Designing a small binder for a Bet v I/major latex protein domain

An exposed strand poses a chemical problem: a binder must replace the water around its backbone with well-aligned hydrogen bonds while accommodating both oily and charged side chains nearby. Here the strand lies beside a helix in a Bet v I/major latex protein domain-containing protein from Marchantiales. All structures and binding effects below are inferred by computation, not observed.

Target: MTLMKQGMQVEVELRVPLQKLWEALKNLNLLASKIAPNLTHQILEGDGGVGTVNLIQFGDGRYEKELVDMIDERTHTLVATVMTGGMDVKYNQYKKTVALSPARNGATTIACWRAEYAPVAESTPSGLSRDNALSFFKALESFLNTTRNPYA

Starting 68-residue minibinder: GYRLRSWRTGRDPDRAVADLRERVRRDPRENDGVTVEREGDWVVFDLPEDRSPAELADAYDEYYARNA

A model of the two together, with the target as the first chain:
């Protein structure tokens, strides 16, 4: 039986300048618990660059352990391989991409989250990952727009 | 607004779009501002900011699972 490859993506315009969003995404280990009350983002290995292993916990027992594959400062793109995800969710070759691009007016940013994966047979892909990504982007937008000193 | 995209190789995106448009059409008051289109092998939803993506994205995921 051939494993079905799948992909999902969300794009949303955020009212935050691109560079501010990019710096926040590169420093989520400092910001995650401030952005959302049950979100944690820990560096398990590495220094935050390529080859870093992160643990992301969502507060309901779901988690992702990811290896950072690429950080491209020119295209504002981060690519990671999710090695494990959640207590009850299994994926083959789950690759996550987060990318930012300027919106037409220059004051706002198009944030994109994409996942590509081959689910294990009998596994059902979950729409919760798209909801989590959208909710995260909107929470990050709100946090950056209402917090004077996000790194304090 | 925001856009959701989803695909699975080996599926007919045209049929998926047609079925999902029918689901959107069944409740036009609840689905005002929602569109479903094909873009290549993607099924693409455009949603207003006050709509939950889970209901429509999960409906697509359930459709895809049932028709596997």
């Amino acid at each position: 039986m051939t494993l079905m490859k799948q992909g999902m993506q969300v794009e949303v315009e955020l009212r935050v300048p691109l560079q501010k969003l990019w710096e926040a995404l590169k420093n989520l280990n400092l910001l995650a618990s401030k952005i959302a009350p049950n979100l944690t983002h820990q560096i398990l290995e590495g220094d935050g660059g390529v080859g870093t292993v992160n643990l992301i916990q969502f507060g309901d027992g779901r988690y992702e352990k990811e290896l950072v594959d690429m950080i491209d400062e020119r295209t504002h793109t981060l690519v990671a391989t999710v090695m494990t995800g959640g207590m009850d969710v299994k994926y083959n070759q789950y690759k996550k991409t987060v990318a930012l691009s300027p919106a037409r007016n220059g004051a706002t940013t198009i944030a994109c989250w994409r996942a590509e994966y081959a689910p294990v047979a009998e596994s059902t892909p979950s729409g919760l990952s798209r909801d989590n990504a959208l909710s995260f982007f909107k929470a990050l937008e709100s946090f950056l727009n209402t917090t004077r000193n996000p790194y304090a | 607004g925001y856009r959701l995209r989803s695909w699975r190789t080996g599926r007919d995106p045209d049929r998926a779009v047609a079925d999902l448009r029918e689901r959107v059409r069944r409740d036009p008051r609840e689905n005002d501002g929602v569109t479903v289109e094909r873009e290549g092998d993607w099924v693409v939803f455009d949603l207003p900011e006050d709509r939950s993506p889970a209901e429509l994205a999960d409906a697509y995921d359930e459709y895809y699972a049932r028709n596997a």

Each step makes replacements in the incumbent, the best binder so far, and is compared with it.

What follows from Y2R, R3K and D58G? The binder's Tyr2 packs against target Val12 and Leu134, Arg3 pairs backbones with target Glu11, and Asp58 grazes target Gly127.

Prediction: The modelled interaction gets weaker, and no reliable pose emerges. Arginine may suit the oily patch poorly, and glycine may loosen the binder's second helix.

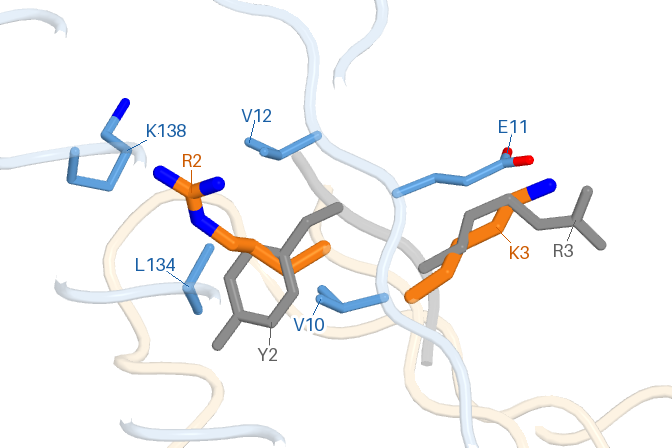
Y2R and R3K overlaid on the earlier pose near target Glu11, Val12 and Leu134, with old side chains gray, new ones orange and target residues blue. Dashes in these pictures mark polar contacts in a single prediction; some don't hold up in repeat predictions, and the text doesn't count them.

How do Y2F and Y64S fare? Binder Tyr2 rests on target Val12 and Leu134; Tyr64 has no lasting target contact.

Prediction: This variant is predicted to bind worse. Its placement is uncertain, so the contacts cannot explain why.

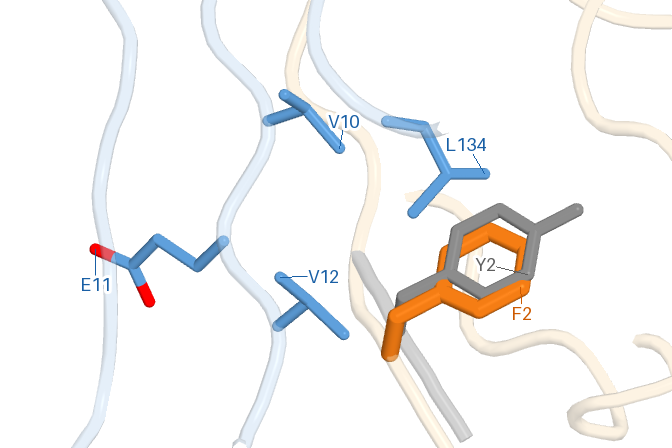
Y2F beside target Val12 and Leu134.

What about L4H, E49V and D58N? Binder Leu4 packs against target Val10, Glu49 forms a salt bridge with target Lys138, and Asp58 brushes target Gly127.

Prediction: Predicted binding is reduced, without a dependable pose. Valine cannot form the salt bridge, and histidine may be too polar beside Val10.

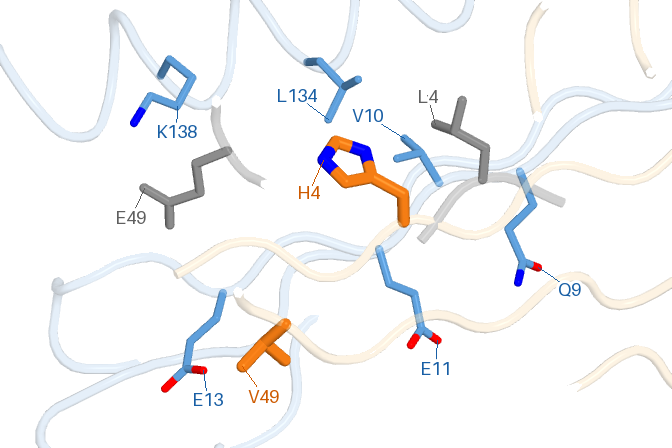
L4H and E49V near target Val10 and Lys138.

What do R3G and Y64K do? Binder Arg3 pairs backbones with target Glu11, while Tyr64 has no steady partner on the target.

Prediction: The pair is predicted to diminish binding and leaves the pose unresolved. Glycine's flexibility may destabilize the pairing strand.

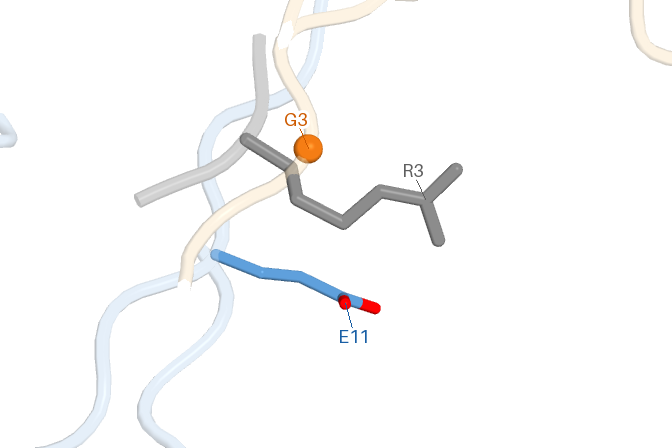
R3G overlaid on the earlier pose beside target Glu11.

How about R3Y and R5M? Binder Arg3 pairs with target Glu11. Binder Arg5 pairs with and packs against target Gln9, and its backbone hydrogen-bonds to target Arg130.

Prediction: The design is predicted to bind more weakly, with no trustworthy placement. Losing positive charge near Glu11 might contribute.

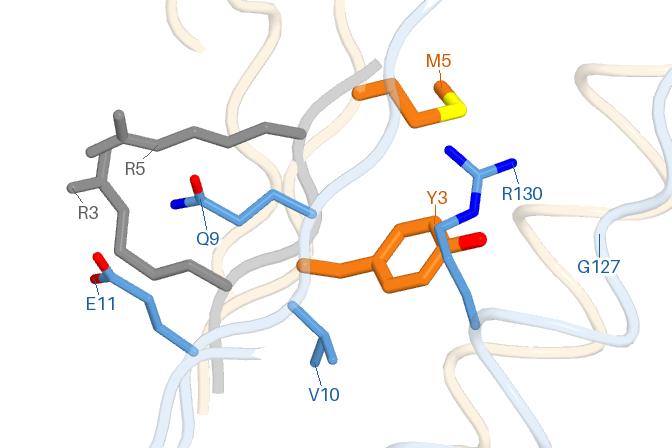
R5M and R3Y overlaid on the earlier pose near target Gln9, Glu11 and Arg130.

What comes of R3L, R5T and T9E? Binder Arg3, Arg5 and Thr9 pair backbones with target Glu11, Gln9 and Lys5, respectively. Thr9's side chain also bonds to the Lys5 backbone.

Prediction: The modelled interaction gets weaker, and the pose is unclear. Glutamate lacks threonine's hydrogen-donating hydroxyl, one possible cost among several.

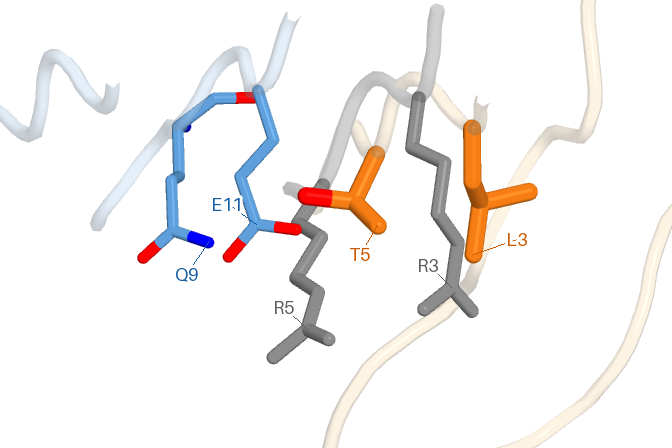
R5T and R3L overlaid on the earlier pose beside target Gln9 and Glu11.

What is the effect of R5S, R15A and A57I? Binder Arg5 contacts target Gln9 and Arg130, Arg15 has no stable target contact, and Ala57 just reaches target Arg130.

Prediction: Predicted binding is greatly improved, making this the incumbent. Binder Ser5 keeps the backbone bonds and adds a hydrogen bond to Gln9, while Ile57 packs against Arg130. Binder Arg3 gains a salt bridge with target Glu11, though Ser6 loses its bond to Arg130. Added packing and less positive charge near Arg130 plausibly help, but no replacement is tested alone.

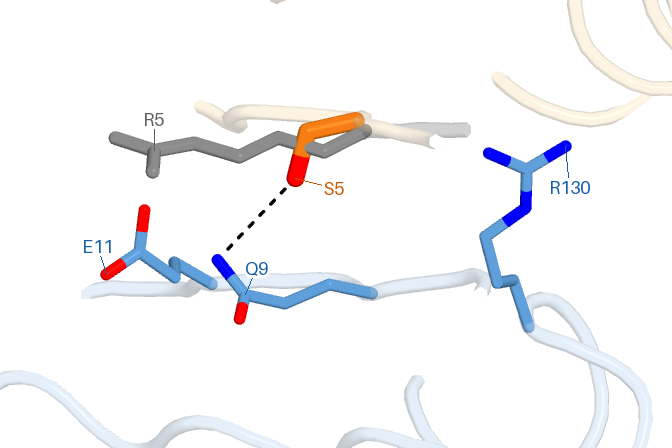
R5S near target Gln9, Glu11 and Arg130.

Where do L4M and S5D lead? Binder Leu4 touches target Val10, and Ser5 hydrogen-bonds to target Gln9 and Arg130.

Prediction: This variant is predicted to bind far worse. Binder Met4 reaches both Val10 and Arg130, but Asp5 lacks serine's extra bond to Gln9. The pose shifts, costing the binder contacts with target Lys5 and Gln6, which suggests that local changes can unsettle the strand farther along.

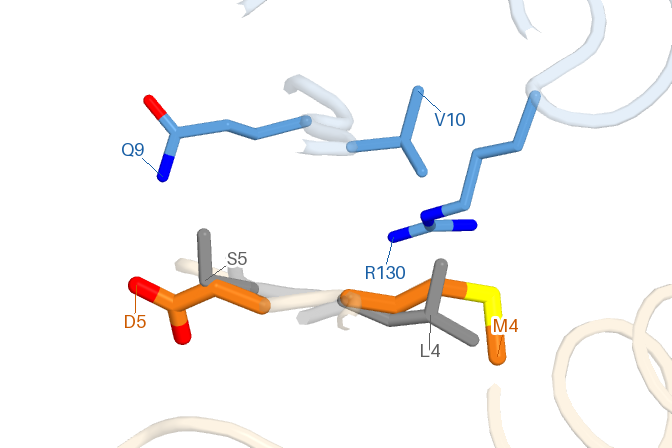
S5D and L4M beside target Gln9, Val10 and Arg130.

What happens with Y2H, L4M and A54K? Binder Tyr2 and Leu4 cover target Val12, Leu134 and Val10, while Ala54 skims target Asp131.

Prediction: The modelled interaction gets much weaker, with no credible pose. A smaller, more polar ring may cover the hydrophobic patch less well.

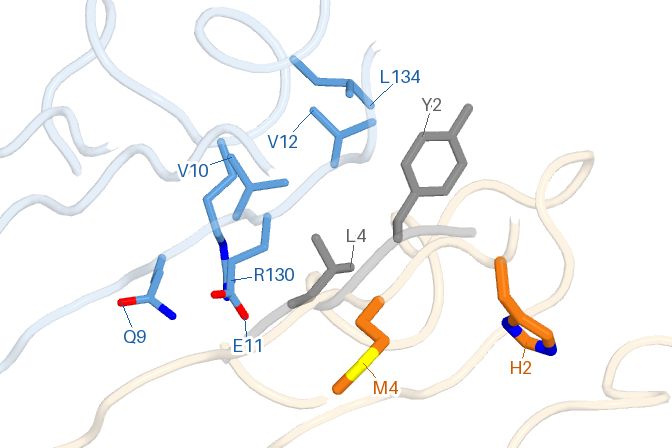
L4M and Y2H overlaid on the earlier pose near target Val10, Val12 and Leu134.

How do Y2N, T9R and I57V compare? Binder Tyr2 contacts target Val12 and Leu134, Thr9 touches target Met4 and bonds to the Lys5 backbone, and Ile57 leans on target Arg130.

Prediction: The variant is predicted to bind much more weakly. Binder Asn2 and Val57 keep their partners, but Arg9 retains only the backbone pairing with Lys5. Smaller packing surfaces and the missing hydroxyl may both matter.

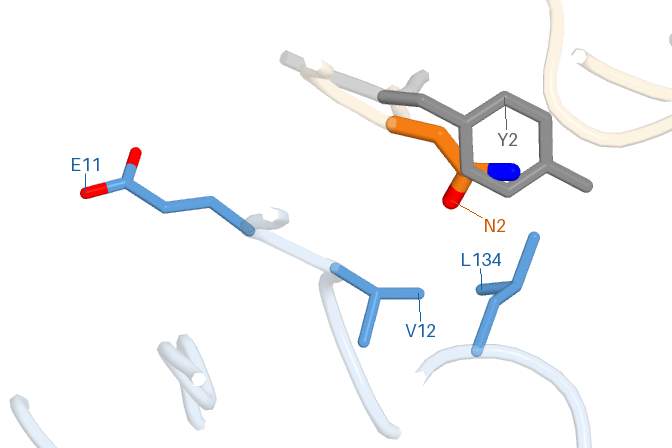
Y2N beside target Val12 and Leu134.

What do W7Q, W42N and A54N bring? Binder Trp7 pairs with target Gly7 and packs against Lys5, Gln6 and Glu116. Binder Trp42 covers target Gly7 through Gln9 and Arg114, and Ala54 grazes target Asp131.

Prediction: Predicted binding is sharply reduced, and no convincing pose appears. Small amides probably cannot replace the broad tryptophan rings.

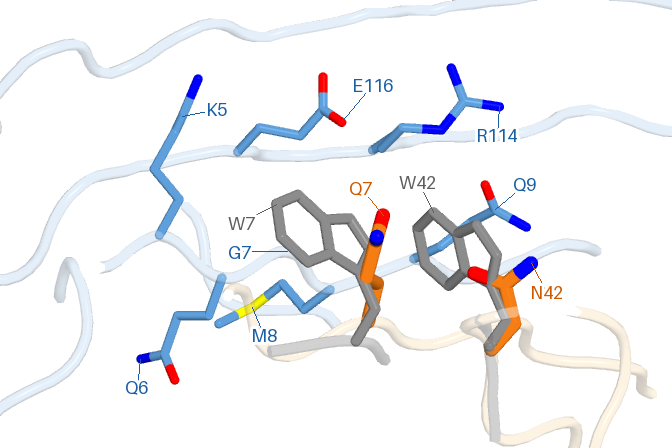
W7Q and W42N overlaid on the earlier pose near target Gly7, Gln9, Arg114 and Glu116.

What follows from T9S and A54S? Binder Thr9 touches target Met4 and hydrogen-bonds to the Lys5 backbone; Ala54 lightly contacts target Asp131.

Prediction: The pair is predicted to boost binding and joins the incumbent. Binder Ser9 keeps the hydrogen bonds and packs against Lys5 instead of Met4, while Ser54 still only brushes Asp131. Binder Ser6, Arg8 and Asp61 gain contacts with target Arg130, Glu122 and Pro125, respectively. Keeping the hydroxyl with less bulk may let the binder settle better.

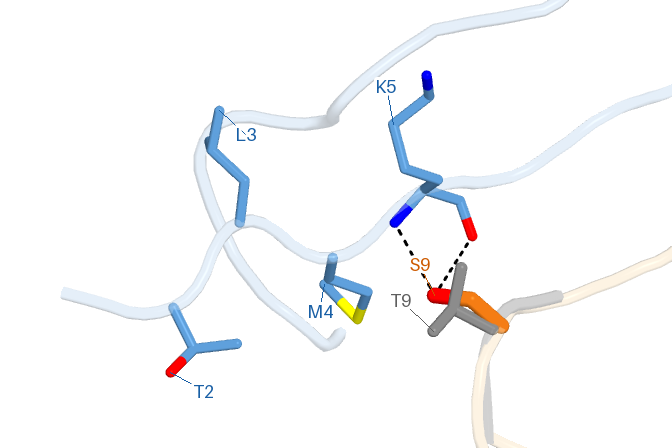
T9S beside target Met4 and Lys5.

What about Y2N, W7L and D61Q? Binder Tyr2 packs against target Val12 and Leu134, Trp7 spans target Lys5 through Gly7 and Glu116, and Asp61 touches target Pro125 and hydrogen-bonds to Ser126.

Prediction: The design is predicted to bind far more weakly, and its pose is undetermined. Removing both aromatic rings likely sacrifices packing.

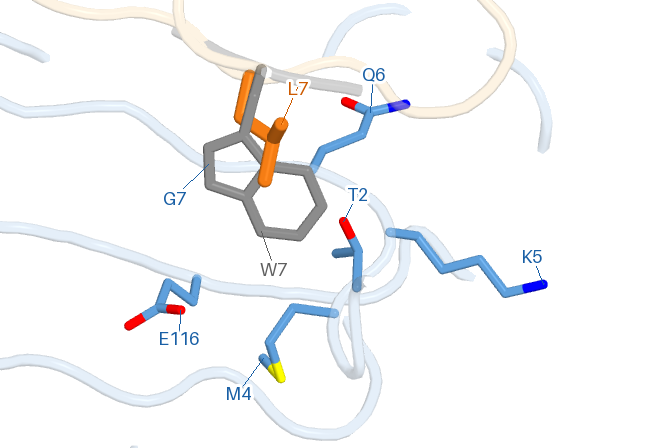
W7L near target Lys5, Gln6, Gly7 and Glu116.

How do D19A, G33S and P53A fare? Binder Pro53 packs against target Leu134; Asp19 and Gly33 have no consistent target contacts.

Prediction: The modelled interaction gets weaker. Binder Ala53 only skims target Asp131 and Leu134, and contacts with target Glu116, Glu122 and Pro125 disappear. The other two positions still make no steady contact, though they could affect the binder's fold.

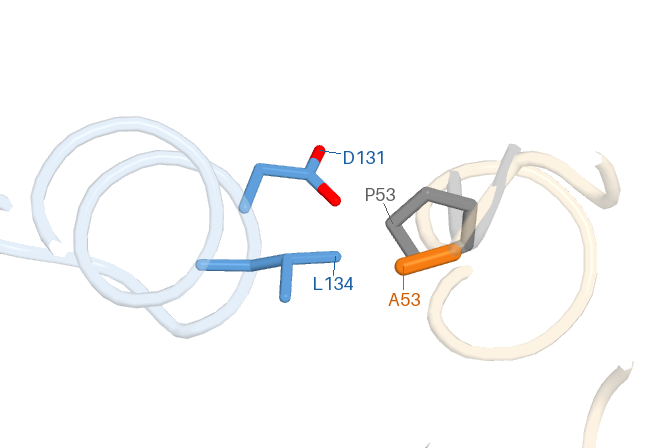
P53A beside target Asp131 and Leu134.

What results from S6L, D14A and P53A? Binder Ser6 hydrogen-bonds to target Arg130, Asp14 has no steady target partner, and Pro53 rests on target Leu134.

Prediction: This design is predicted to bind more tightly and becomes the incumbent. Binder Leu6 packs against target Met8, and Trp7 extends to target Met8, Gln9 and Arg114. Binder Ala53, which has the backbone NH that proline lacks, hydrogen-bonds through its backbone to target Asp131. These gains apparently outweigh lost contacts with target Val10, Glu11 and Arg130. P53A also appears in the previous step, so its value may depend on the accompanying replacements.

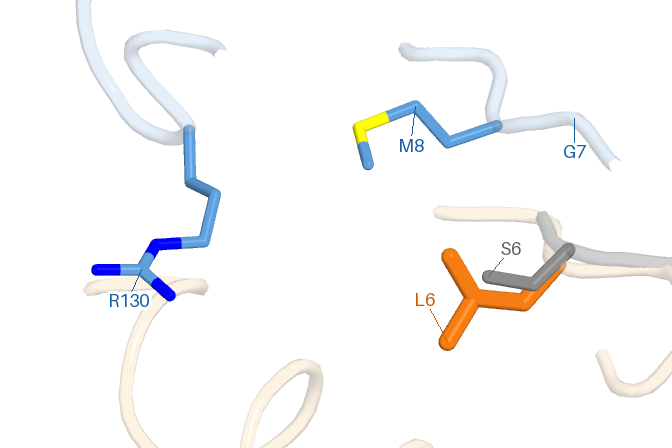
S6L near target Gly7, Met8 and Arg130.

What do Y2S, R3K and D58F do? Binder Tyr2 covers target Val12 and Leu134, Arg3 pairs with target Glu11, and Asp58 now forms a salt bridge with target Arg130.

Prediction: Predicted binding is reduced. Binder Lys3 preserves the pairing, and Ser2 keeps Val12 and bonds to Arg130 but leaves Leu134. Binder Phe58 makes no lasting contact, and Ile57 loses Arg130. New contacts elsewhere, including a salt bridge from binder Arg11 to target Glu122, seem insufficient to compensate.

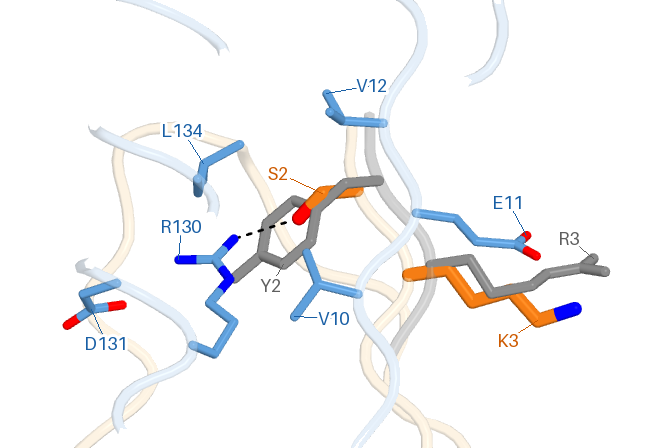
Y2S and R3K near target Glu11, Val12, Arg130 and Leu134.

The best design carries R5S, S6L, T9S, D14A, R15A, P53A, A54S and A57I. It is predicted to bind far better than the start, with a confidently modelled interface.

Final sequence: GYRLSLWRSGRDPAAAVADLRERVRRDPRENDGVTVEREGDWVVFDLPEDRSASELIDAYDEYYARNA

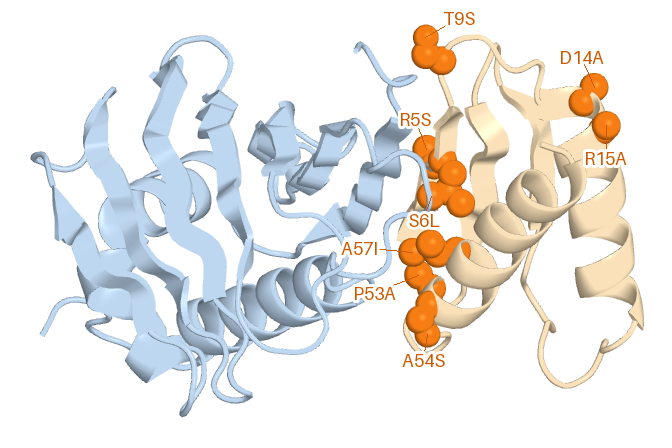
The final complex, with the target pale blue, the binder pale orange and side chains that differ from the start as orange spheres.

The predictions favor a binder strand whose positions 3, 5, 7 and 9 pair backbones with target Glu11, Gln9, Gly7 and Lys5, with small hydroxyl side chains at 5 and 9. They favor broad rings and oily side chains for packing: binder Tyr2 on target Val12 and Leu134, Leu6 on target Met8, and Trp7 and Trp42 around target Gln9. Against the target's helix, they favor acids at binder 49 and 58 for Lys138 and Arg130, isoleucine at 57 against Arg130, and hydrogen bonds to Asp131 from binder Ser52 and the backbone of Ala53.

They disfavor replacing Tyr2 or the tryptophans, putting glycine in the pairing strand, placing charges at binder 5 or 9, and removing those acids. Because replacements always come in groups, each of these preferences remains an inference.